Side-chain swaps in an antibody Fv against RimM

The target is ribosome maturation factor RimM from Thermosipho melanesiensis.

Target sequence: MIKTLHELLKDKVPIAVLGKTHGLNGELRLFPLTNMPEVIESLEEVFIYNEKVKKLLIGRIIHMSLANGYYIVKFRGIDTLNDAKKFVGSTLYIEKSRLPILSSDEYYFYEVIGMKVYDEKGIFLGNIDEVIQTGSNDVFVINKDTKDEILIPVIKEYVLQIDKKSNKIVVKLPEWLD

Starting Fv, with VH and VL each numbered sequentially: VH: QVQLQESGPGLVKPSETLSLTCTVSGFSVSDYPLHWVRQAPGKGLEWLGVISPSGKTYYNTPFTSRLTISVDTSKNQFSLKLSSVTAADTAVYYCARGTHFYITHWGQGTLVTVSS VL: EIVLTQSPDFQSVTPKEKVTITCRASQSGYGIAHWYQQKPDQSPKLLIKHNKSLLSGIPSRFSGSGSGTDFTLTINSLEAEDAATYYCQQFSDGSLTFGQGTKLEIK

A model of the two together, with the target as the first chain:
């Protein structure tokens, strides 16, 4: 039986990306994909996927420390610079069931990526392609890299509803955006 | 391939109207937000305004009473008119294409000198 | 109205050195800045959008970062062709605003 990547990852969520190596003892930079630092800081066992190799591995984190804008992570069994280089660019996943339950006015980034966006009149505007963290509020990027690209600050004035069950976001378009 | 090219008089007398046209190719003027930006000699970039695909315009505050941006879809062109010019309006004028939030493609720029 | 203040205004640098240009906004706005390069006698070119996203064809020695009101463009190993004026830019309430520019020259 051949399983597709989609089938292997359907019950998992991306929570971080591994960046370049750190030091000579197998450490890597880790960049969160979630807006919840306690999720990242409590990680023990993760699924590691590299798109170029298309192979899913299980990794166990034995040490993690916070640096300026990222984490430095040590995996069991990745002990040298050469070992660590093989994992640069990998995406870390966990099972969806391991995520804390959020309150109704909170969201994980993976929950909103791909959601359909409508204005208050019900006109379809596009899909969420990216969430940018800015140090104050998040910004939704709709239709990234197209002529119809829209940036919406995630504040109550502009984001009126996030309906995770219906896969739908309702926004108030700023007056200057048409 | 996307191109934008400014055209118009290089010399304008004080108190008259500066008028420039941007001729574009590789896209339709009706599909993208279209911007004008200027740069006085030796100075930085100054955003003048934008016209959206819907025809709605937004002008930088100092220019709201003097600036008109318009589109001619039949010629695939858009235009700048700046009335009541002074020497302070001497600059290189760029037409540009982008989103409402940033600019992705720039014209070559054309110098307009305001002098008697 | 947002004012963007860049630092430094001018810097003379040696090839292969790391260069850092800062941009500070007077208000938080969206917390997003974009960066343009303008070589002498040329039109500006978009280098980085959305704080850190490099445009296609831009060398990996360029990087951007920022949050809140403070934004940074970094050139990790300067090359002679990087001699240019660099502008940060933000969007607020329908308008674009540019910083005053930072001119880099090669020693």
């Amino acid at each position: 039986m051949i399983k597709t990547l989609h089938e292997l990852l359907k019950d998992k969520v991306p929570i971080a990306v591994l960046g370049k190596t750190h030091g000579l003892n197998g450490e890597l930079r880790l960049f969160p994909l979630t807006n919840m630092p306690e999720v990242i800081e409590s990680l023990e066992e993760v699924f590691i996927y590299n798109e170029k190799v298309k192979k899913l591995l299980i990794g166990r984190i034995i040490h993690m420390s916070l640096a300026n804008g990222y984490y430095i992570v040590k995996f069991r069994g990745i002990d040298t610079l050469n070992d660590a280089k093989k994992f640069v660019g990998s995406t870390l996943y966990i099972e969806k069931s391991r995520l804390p339950i959020l309150s109704s006015d909170e969201y994980y980034f993976y929950e909103v990526i791909g959601m359909k966006v409508y204005d208050e009149k019900g006109i379809f505007l596009g899909n969420i392609d990216e969430v940018i963290q800015t140090g104050s509020n998040d910004v939704f990027v709709i239709n990234k890299d197209t002529k119809d690209e829209i940036l919406i600050p995630v504040i109550k004035e502009y984001v009126l509803q996030i309906d995770k069950k219906s896969n739908k976001i309702v926004v108030k378009l700023p007056e200057w955006l048409d | 391939q996307v191109q934008l090219q400014e055209s118009g008089p290089g010399l304008v007398k004080p108190s008259e109207t500066l008028s420039l046209t941007c001729t574009v190719s590789g896209f339709s003027v009706s599909d993208y937000p279209l911007h004008w930006v200027r740069q006085a000699p030796g100075k930085g970039l100054e955003w003048l305004g934008v016209i959206s695909p819907s025809g709605k315009t937004y002008y930088n505050t100092p220019f709201t009473s003097r600036l008109t941006i318009s589109v001619d879809t039949s010629k695939n062109q858009f235009s700048l008119k700046l009335s009541s010019v002074t020497a302070a309006d001497t600059a290189v004028y760029y037409c540009a294409r982008g989103t409402h939030f940033y600019i992705t493609h720039w014209g070559q720029g054309t110098l307009v000198t305001v002098s008697s | 109205e947002i004012v963007l203040t860049q630092s430094p205004d001018f810097q003379s640098v040696t090839p292969k050195e790391k260069v850092t240009i800062t941009c500070r906004a007077s208000q938080s706005g969206y917390g997003i800045a974009h960066w343009y390069q303008q070589k002498p006698d040329q039109s500006p070119k978009l280098l980085i959008k959305h704080n850190k996203s490099l445009l296609s064809g831009i060398p990996s020695r360029f990087s951007g970062s920022g949050s809140g009101t403070d934004f940074t463009l970094t050139i990790n190993s300067l090359e002679a062709e990087d001699a240019a004026t660099y502008y940060c830019q933000q969007f607020s309430d329908g308008s674009l605003t540019f910083g005053q520019g930072t001119k880099l020259e090669i020693k």

All structures and outcomes here are computed predictions, and none has been checked by experiment.

Trial 1 makes the swap VH Thr99Ile in CDR-H3, where the threonine only grazes target Glu149. Predicted binding is improved, and this design becomes the current lead. The isoleucine rests against Glu149, probably because its larger nonpolar side chain reaches the aliphatic stem of the glutamate.

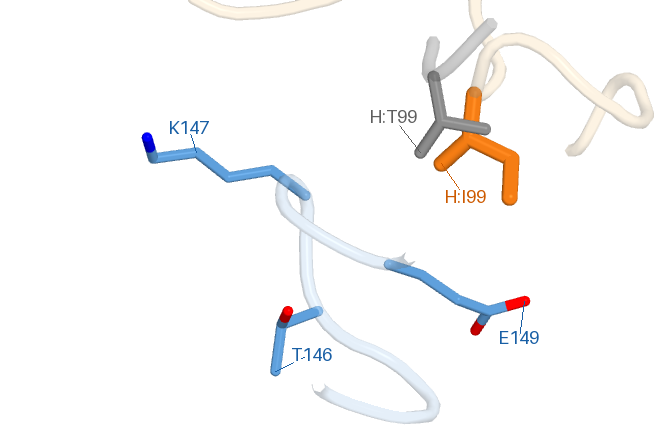
VH Thr99Ile beside target Thr146, Lys147 and Glu149, with the old side chain gray, the new one orange and target residues blue. In every panel, a dashed line is a polar contact in that particular model; the description keeps to bonds found in a majority of the models.

Trial 2 tests VH Asp31Glu in CDR-H1, at an aspartate in marginal contact with target Lys147. Predicted binding is unchanged, so the current lead stays. Glutamate keeps the charge and adds reach, yet engages the lysine no more closely.

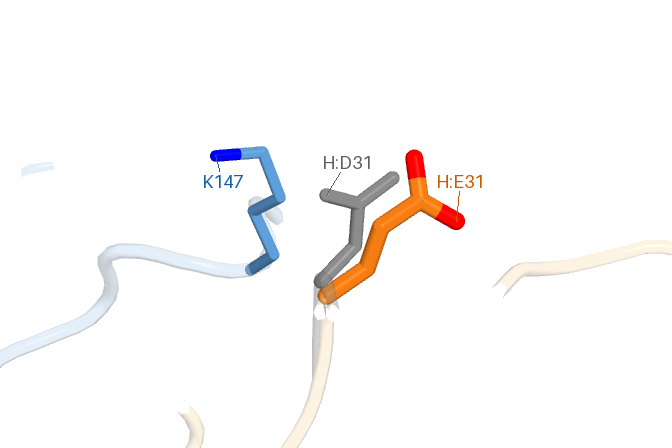
VH Asp31Glu beside target Lys147.

Trial 3 combines VH Ile99Arg + VL Gly94Ile. The isoleucine lies against target Glu149, and the CDR-L3 glycine just brushes target Trp176. The calculation disfavors the pair, and it is dropped. VH Arg99 gives up the Glu149 contact for hydrogen bonds to the backbone of target Asp145 and Thr146, while VL Ile94 meets Trp176. The cost may lie in the lost packing or in taking a flexible glycine out of a loop, but the two swaps cannot be separated.

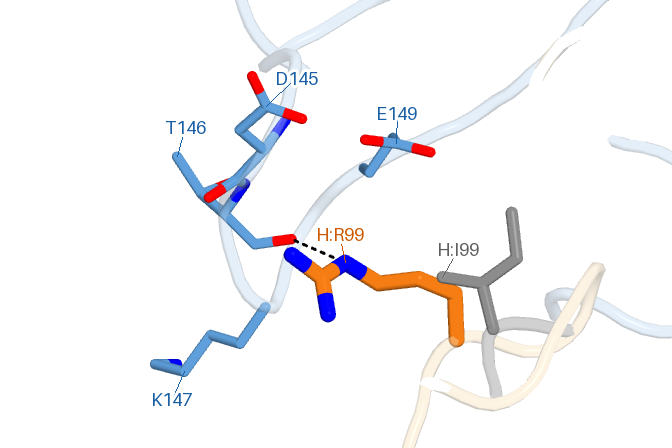
VH Ile99Arg with target Asp145, Thr146, Lys147 and Glu149.

Trial 4 places VH Ser54Arg in CDR-H2, where the serine of the current lead makes only slight contact with target Asp178. By the model, the variant is no more or less likely to bind, and it is not kept. Arginine lies along Asp178, but VH Lys56 loses its hydrogen bond to the backbone of target Glu175, so gain and loss may cancel.

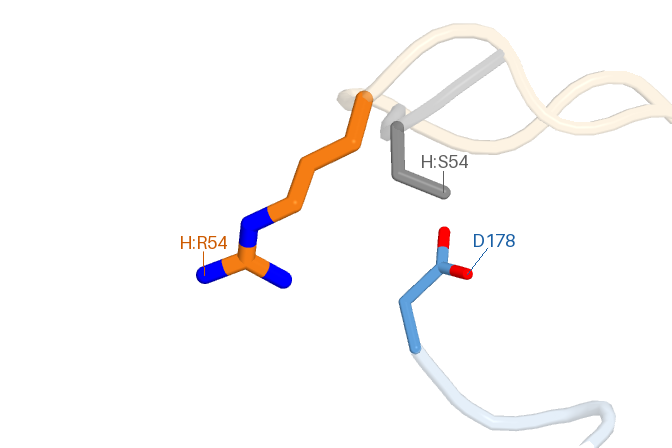
VH Ser54Arg beside target Asp178.

Trial 5 is VL Ile32Tyr in CDR-L1, replacing a residue seated on target Ile132 and Val139. Predicted binding is sharply reduced, and isoleucine stays. The model cannot place this variant reliably, so there are no new contacts to interpret. A plausible reason is that the long, rigid ring does not fit where a compact aliphatic group meets this hydrophobic patch.

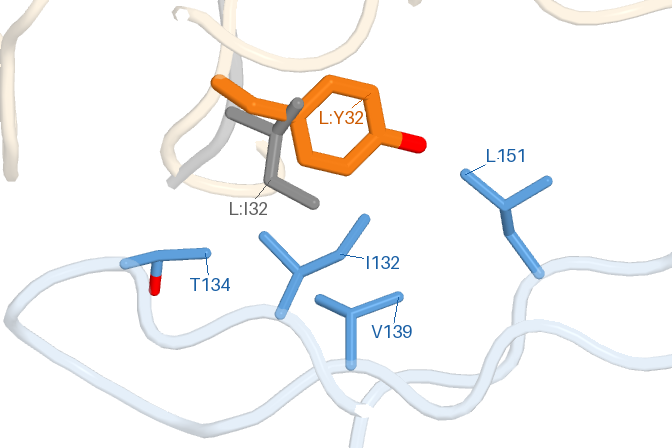
VL Ile32Tyr with target Ile132, Thr134, Val139 and Leu151.

Trial 6 pairs VH Tyr58Leu + VL Ile32Val. The CDR-H2 tyrosine leans on target Trp176 and hydrogen-bonds to its backbone, while the isoleucine touches target Ile132 and Val139. The calculation shows no preference, and the current lead stands. Leucine keeps the Trp176 contact without the hydrogen bond, and valine reaches both of the isoleucine's partners. VH Lys56 now touches Trp176 too, and VL His50 trades contact with target Leu151 for a hydrogen bond to target Glu130. These small changes appear to balance.

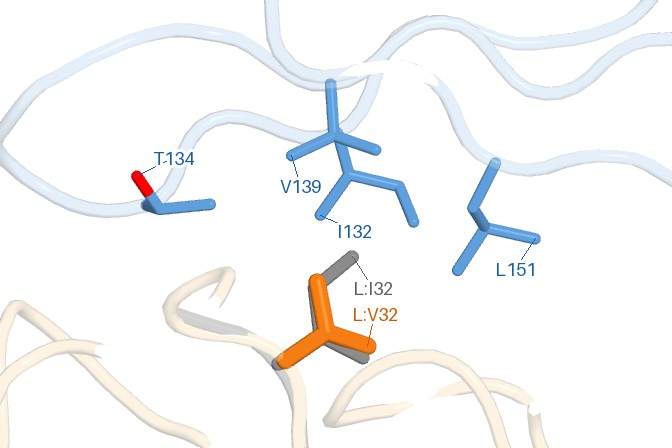
VL Ile32Val with target Ile132, Thr134, Val139 and Leu151, the old binder superimposed on the new pose.

Trial 7 introduces VH Lys56Asn + VL Gly31Gln. The lysine hydrogen-bonds to the backbone of target Glu175, and the CDR-L1 glycine skims target Thr134. The result is expected to be a weaker binder and is set aside. VH Asn56 bonds to the backbone of target Asp178 instead, and VL Gln31 lies against Thr134, hydrogen-bonding to it and to target Ser136. The contacts do not explain the decline, though new polar bonds may fail to repay the cost of shedding water.

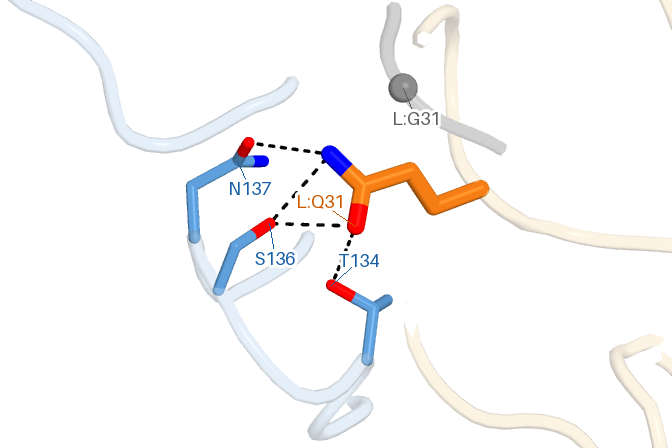
VL Gly31Gln with target Thr134, Ser136 and Asn137.

Trial 8 makes the single swap VH Tyr58Asn, removing the tyrosine that contacts target Trp176 and bonds to its backbone. Predicted binding holds level, and the current lead is retained. Asparagine finds no lasting partner on the target, which suggests that the tyrosine's contacts contribute little overall.

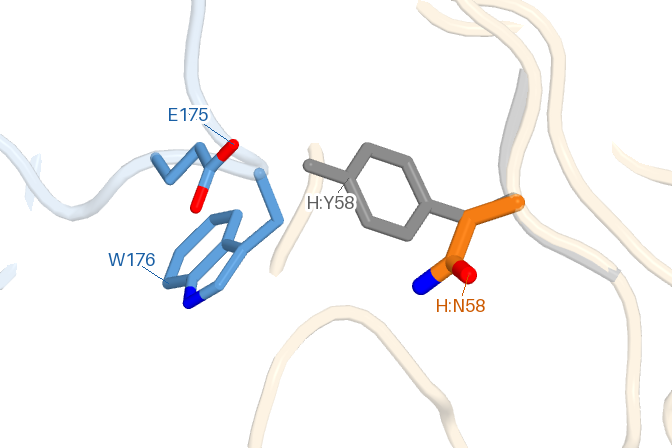
VH Tyr58Asn near target Glu175 and Trp176.

Trial 9 tests VH Tyr102Ser in CDR-H3, where the tyrosine both rests on target Glu149 and hydrogen-bonds to it. The model finds this variant less likely to bind, so tyrosine stays. Serine makes no consistent contact, and VH Phe101 loses touch with target Ile150, although VL Asp93 gains a hydrogen bond to target Tyr158. Serine is probably too short to reach Glu149, and the ring may also help position its neighbor in the loop.

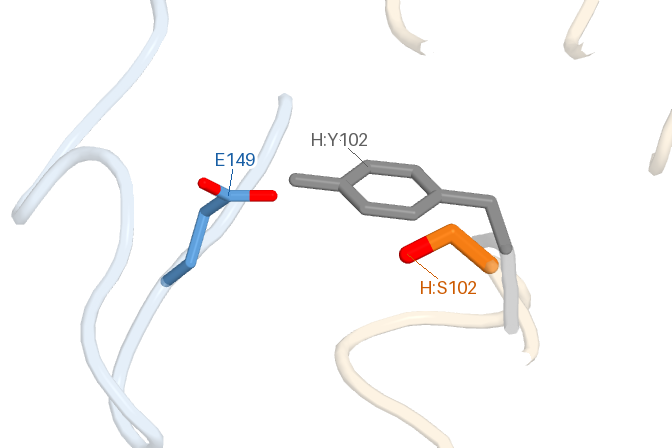
VH Tyr102Ser near target Glu149.

Trial 10 joins VH Ser54Arg + VH Phe101Trp. The serine is at the edge of contact with target Asp178, while the CDR-H3 phenylalanine sits among target Ile150, Leu151 and Trp176. The pair is neither favored nor disfavored by the calculation and is not carried forward. Arginine again meets Asp178, and tryptophan keeps the phenylalanine's partners while adding target Leu177. The site seems to have room for a larger ring, with no evident reward for the bulk.

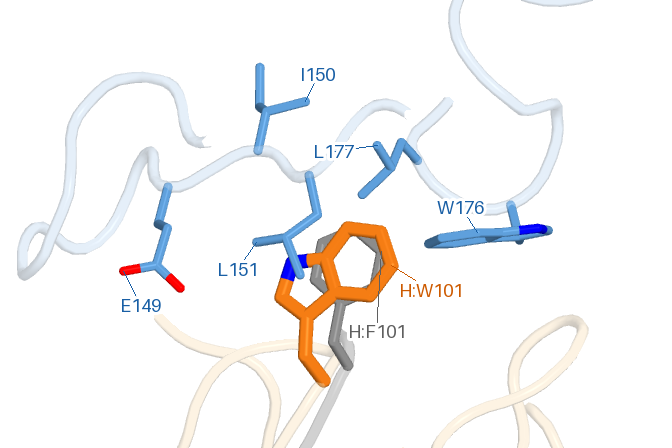
VH Phe101Trp with target Glu149, Ile150, Leu151, Trp176 and Leu177.

Trial 11 takes VL Ile32Val alone, shortening the side chain that covers target Ile132 and Val139. Predicted binding is unchanged, as is the current lead. Valine holds both contacts, though VL His50 slips away from target Leu151. The extra carbon of isoleucine appears dispensable.

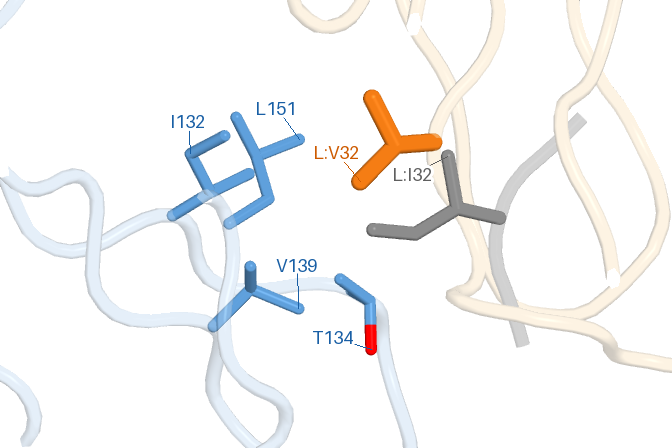
VL Ile32Val with target Ile132, Thr134, Val139 and Leu151.

Trial 12 combines VL Ile32Val + VL Phe91Pro. The isoleucine contacts target Ile132 and Val139, and the CDR-L3 phenylalanine lies against target Trp176. This design is expected to be a much weaker binder and is discarded. Proline has no stable contact with the target, and valine now reaches only Val139. Since valine alone is neutral, proline is the likely cause, perhaps by removing an aromatic partner for Trp176 and constraining the loop backbone.

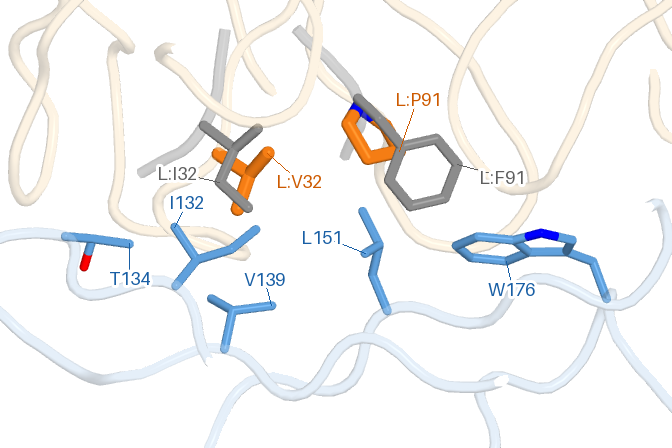
VL Ile32Val + VL Phe91Pro with target Ile132, Thr134, Val139, Leu151 and Trp176.

Trial 13 makes VH Tyr58Lys + VL Phe91His. Both old rings touch target Trp176, and the tyrosine also bonds to its backbone. The calculation favors the pair, which becomes the current lead. VL His91 keeps a ring against Trp176, while VH Lys58 has no persistent target partner. Elsewhere, VL Asp93 gains a hydrogen bond to Trp176 and VH Ile99 gains contact with target Lys147. The benefit may come from a small resettling of the interface, and neither swap can take the credit alone.

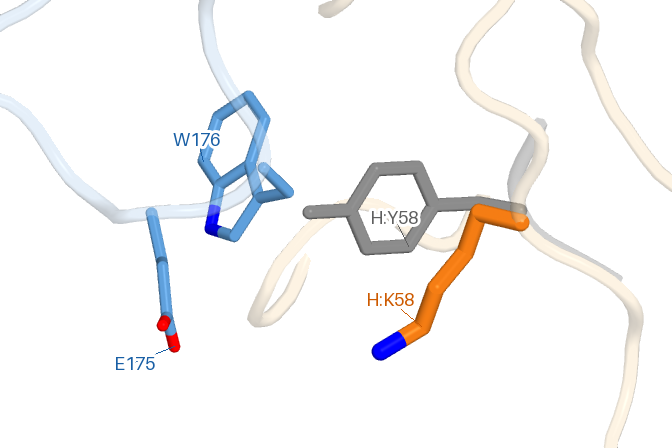
VH Tyr58Lys near target Glu175 and Trp176.

Trial 14 applies VL Ile32Val to the current lead, in which the isoleucine rests on target Val139 alone. The model rates binding about equally likely, and isoleucine is kept. Valine touches both target Ile132 and Val139, while VL His50 again exchanges target Leu151 for a hydrogen bond to target Glu130. The two branched residues look interchangeable here.

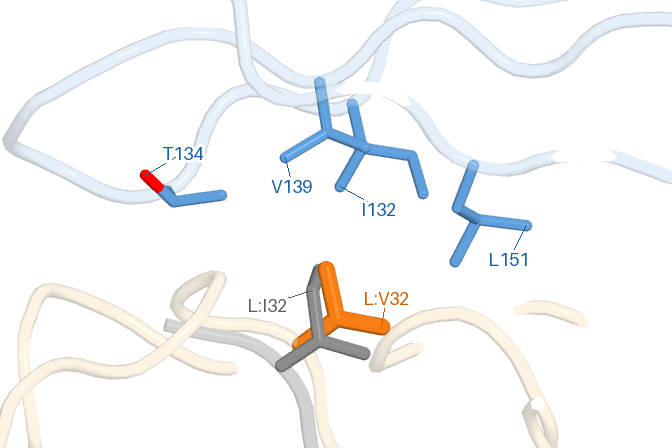
VL Ile32Val with target Ile132, Thr134, Val139 and Leu151.

Trial 15 is VH Phe101Tyr, adding a hydroxyl to the ring that lies among target Ile150, Leu151 and Trp176. Predicted binding is improved, and the swap is kept. Tyrosine preserves those contacts and adds a hydrogen bond to the backbone of Leu151. That bond probably explains the gain, since neither phenylalanine nor tryptophan makes it. It appears to outweigh the loss of the VH Ile99 contact with target Lys147, of VH Tyr102 packing against target Glu149, and of the VL Asp93 bond to Trp176.

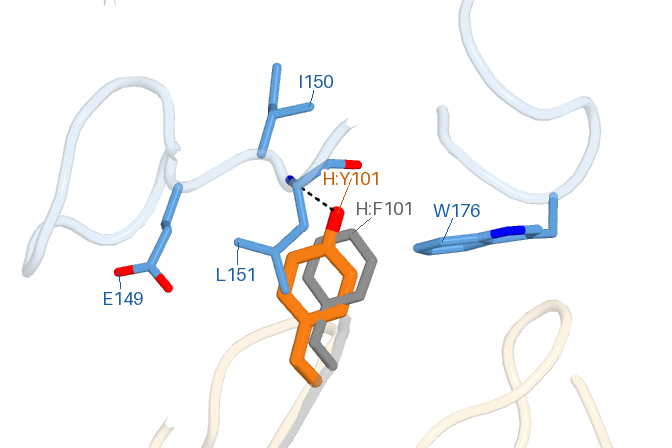
VH Phe101Tyr with target Glu149, Ile150, Leu151 and Trp176.

The best design overall carries VH Tyr58Lys + VH Thr99Ile + VH Phe101Tyr + VL Phe91His. It is expected to be a much stronger binder than the starting Fv, although confidence in its modelled interface is only moderate.

Final sequence: VH: QVQLQESGPGLVKPSETLSLTCTVSGFSVSDYPLHWVRQAPGKGLEWLGVISPSGKTKYNTPFTSRLTISVDTSKNQFSLKLSSVTAADTAVYYCARGIHYYITHWGQGTLVTVSS VL: EIVLTQSPDFQSVTPKEKVTITCRASQSGYGIAHWYQQKPDQSPKLLIKHNKSLLSGIPSRFSGSGSGTDFTLTINSLEAEDAATYYCQQHSDGSLTFGQGTKLEIK

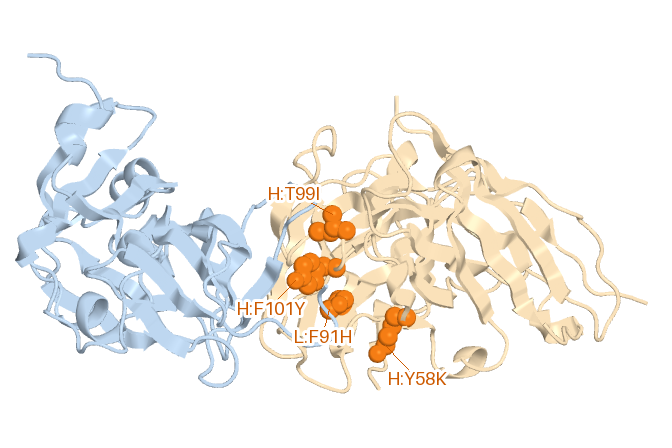
The whole final complex, with the target pale blue, the binder pale orange and the side chains that differ from the start as orange spheres.

The predictions favor a binder that covers the target strand at Ile150 and Leu151, the adjacent Glu149, and the loop residue Trp176. CDR-H3 supplies much of this coverage. VH 99 does best with isoleucine against Glu149, and VH 101 with tyrosine, whose ring meets the hydrophobic surface and which also bonds to the strand backbone. Tyrosine is preferred to serine at VH 102, even though its direct contacts do not persist in the final model. VL 91 appears to need a ring against Trp176, either phenylalanine or histidine, with histidine favored in company with VH Lys58. VL 32 suits a compact branched residue, isoleucine or valine, beside target Val139.

Several other contacts appear in both the starting and final models, but no swap tests their importance. VH His100 touches target Trp176 and Leu177, VH Tyr32 meets target Lys147, and VL Tyr30 covers target Leu151 and Pro153. VL His50 spans target Ile132, Glu149 and Leu151. From the framework, VL Lys49 forms a salt bridge with target Asp145, and VL Gly68 makes a backbone hydrogen bond with target Thr134.

The calculation argues most strongly against tyrosine at VL 32 and proline at VL 91. It also disfavors both pairs that replace VL Gly31 or VL Gly94, though the accompanying VH swaps may be responsible. Single swaps at VH 31, 54 and 58 make little difference. Added contacts alone are therefore a poor guide, and the predictions favor modest changes that keep the central rings in place while refining their fit and that of their neighbors.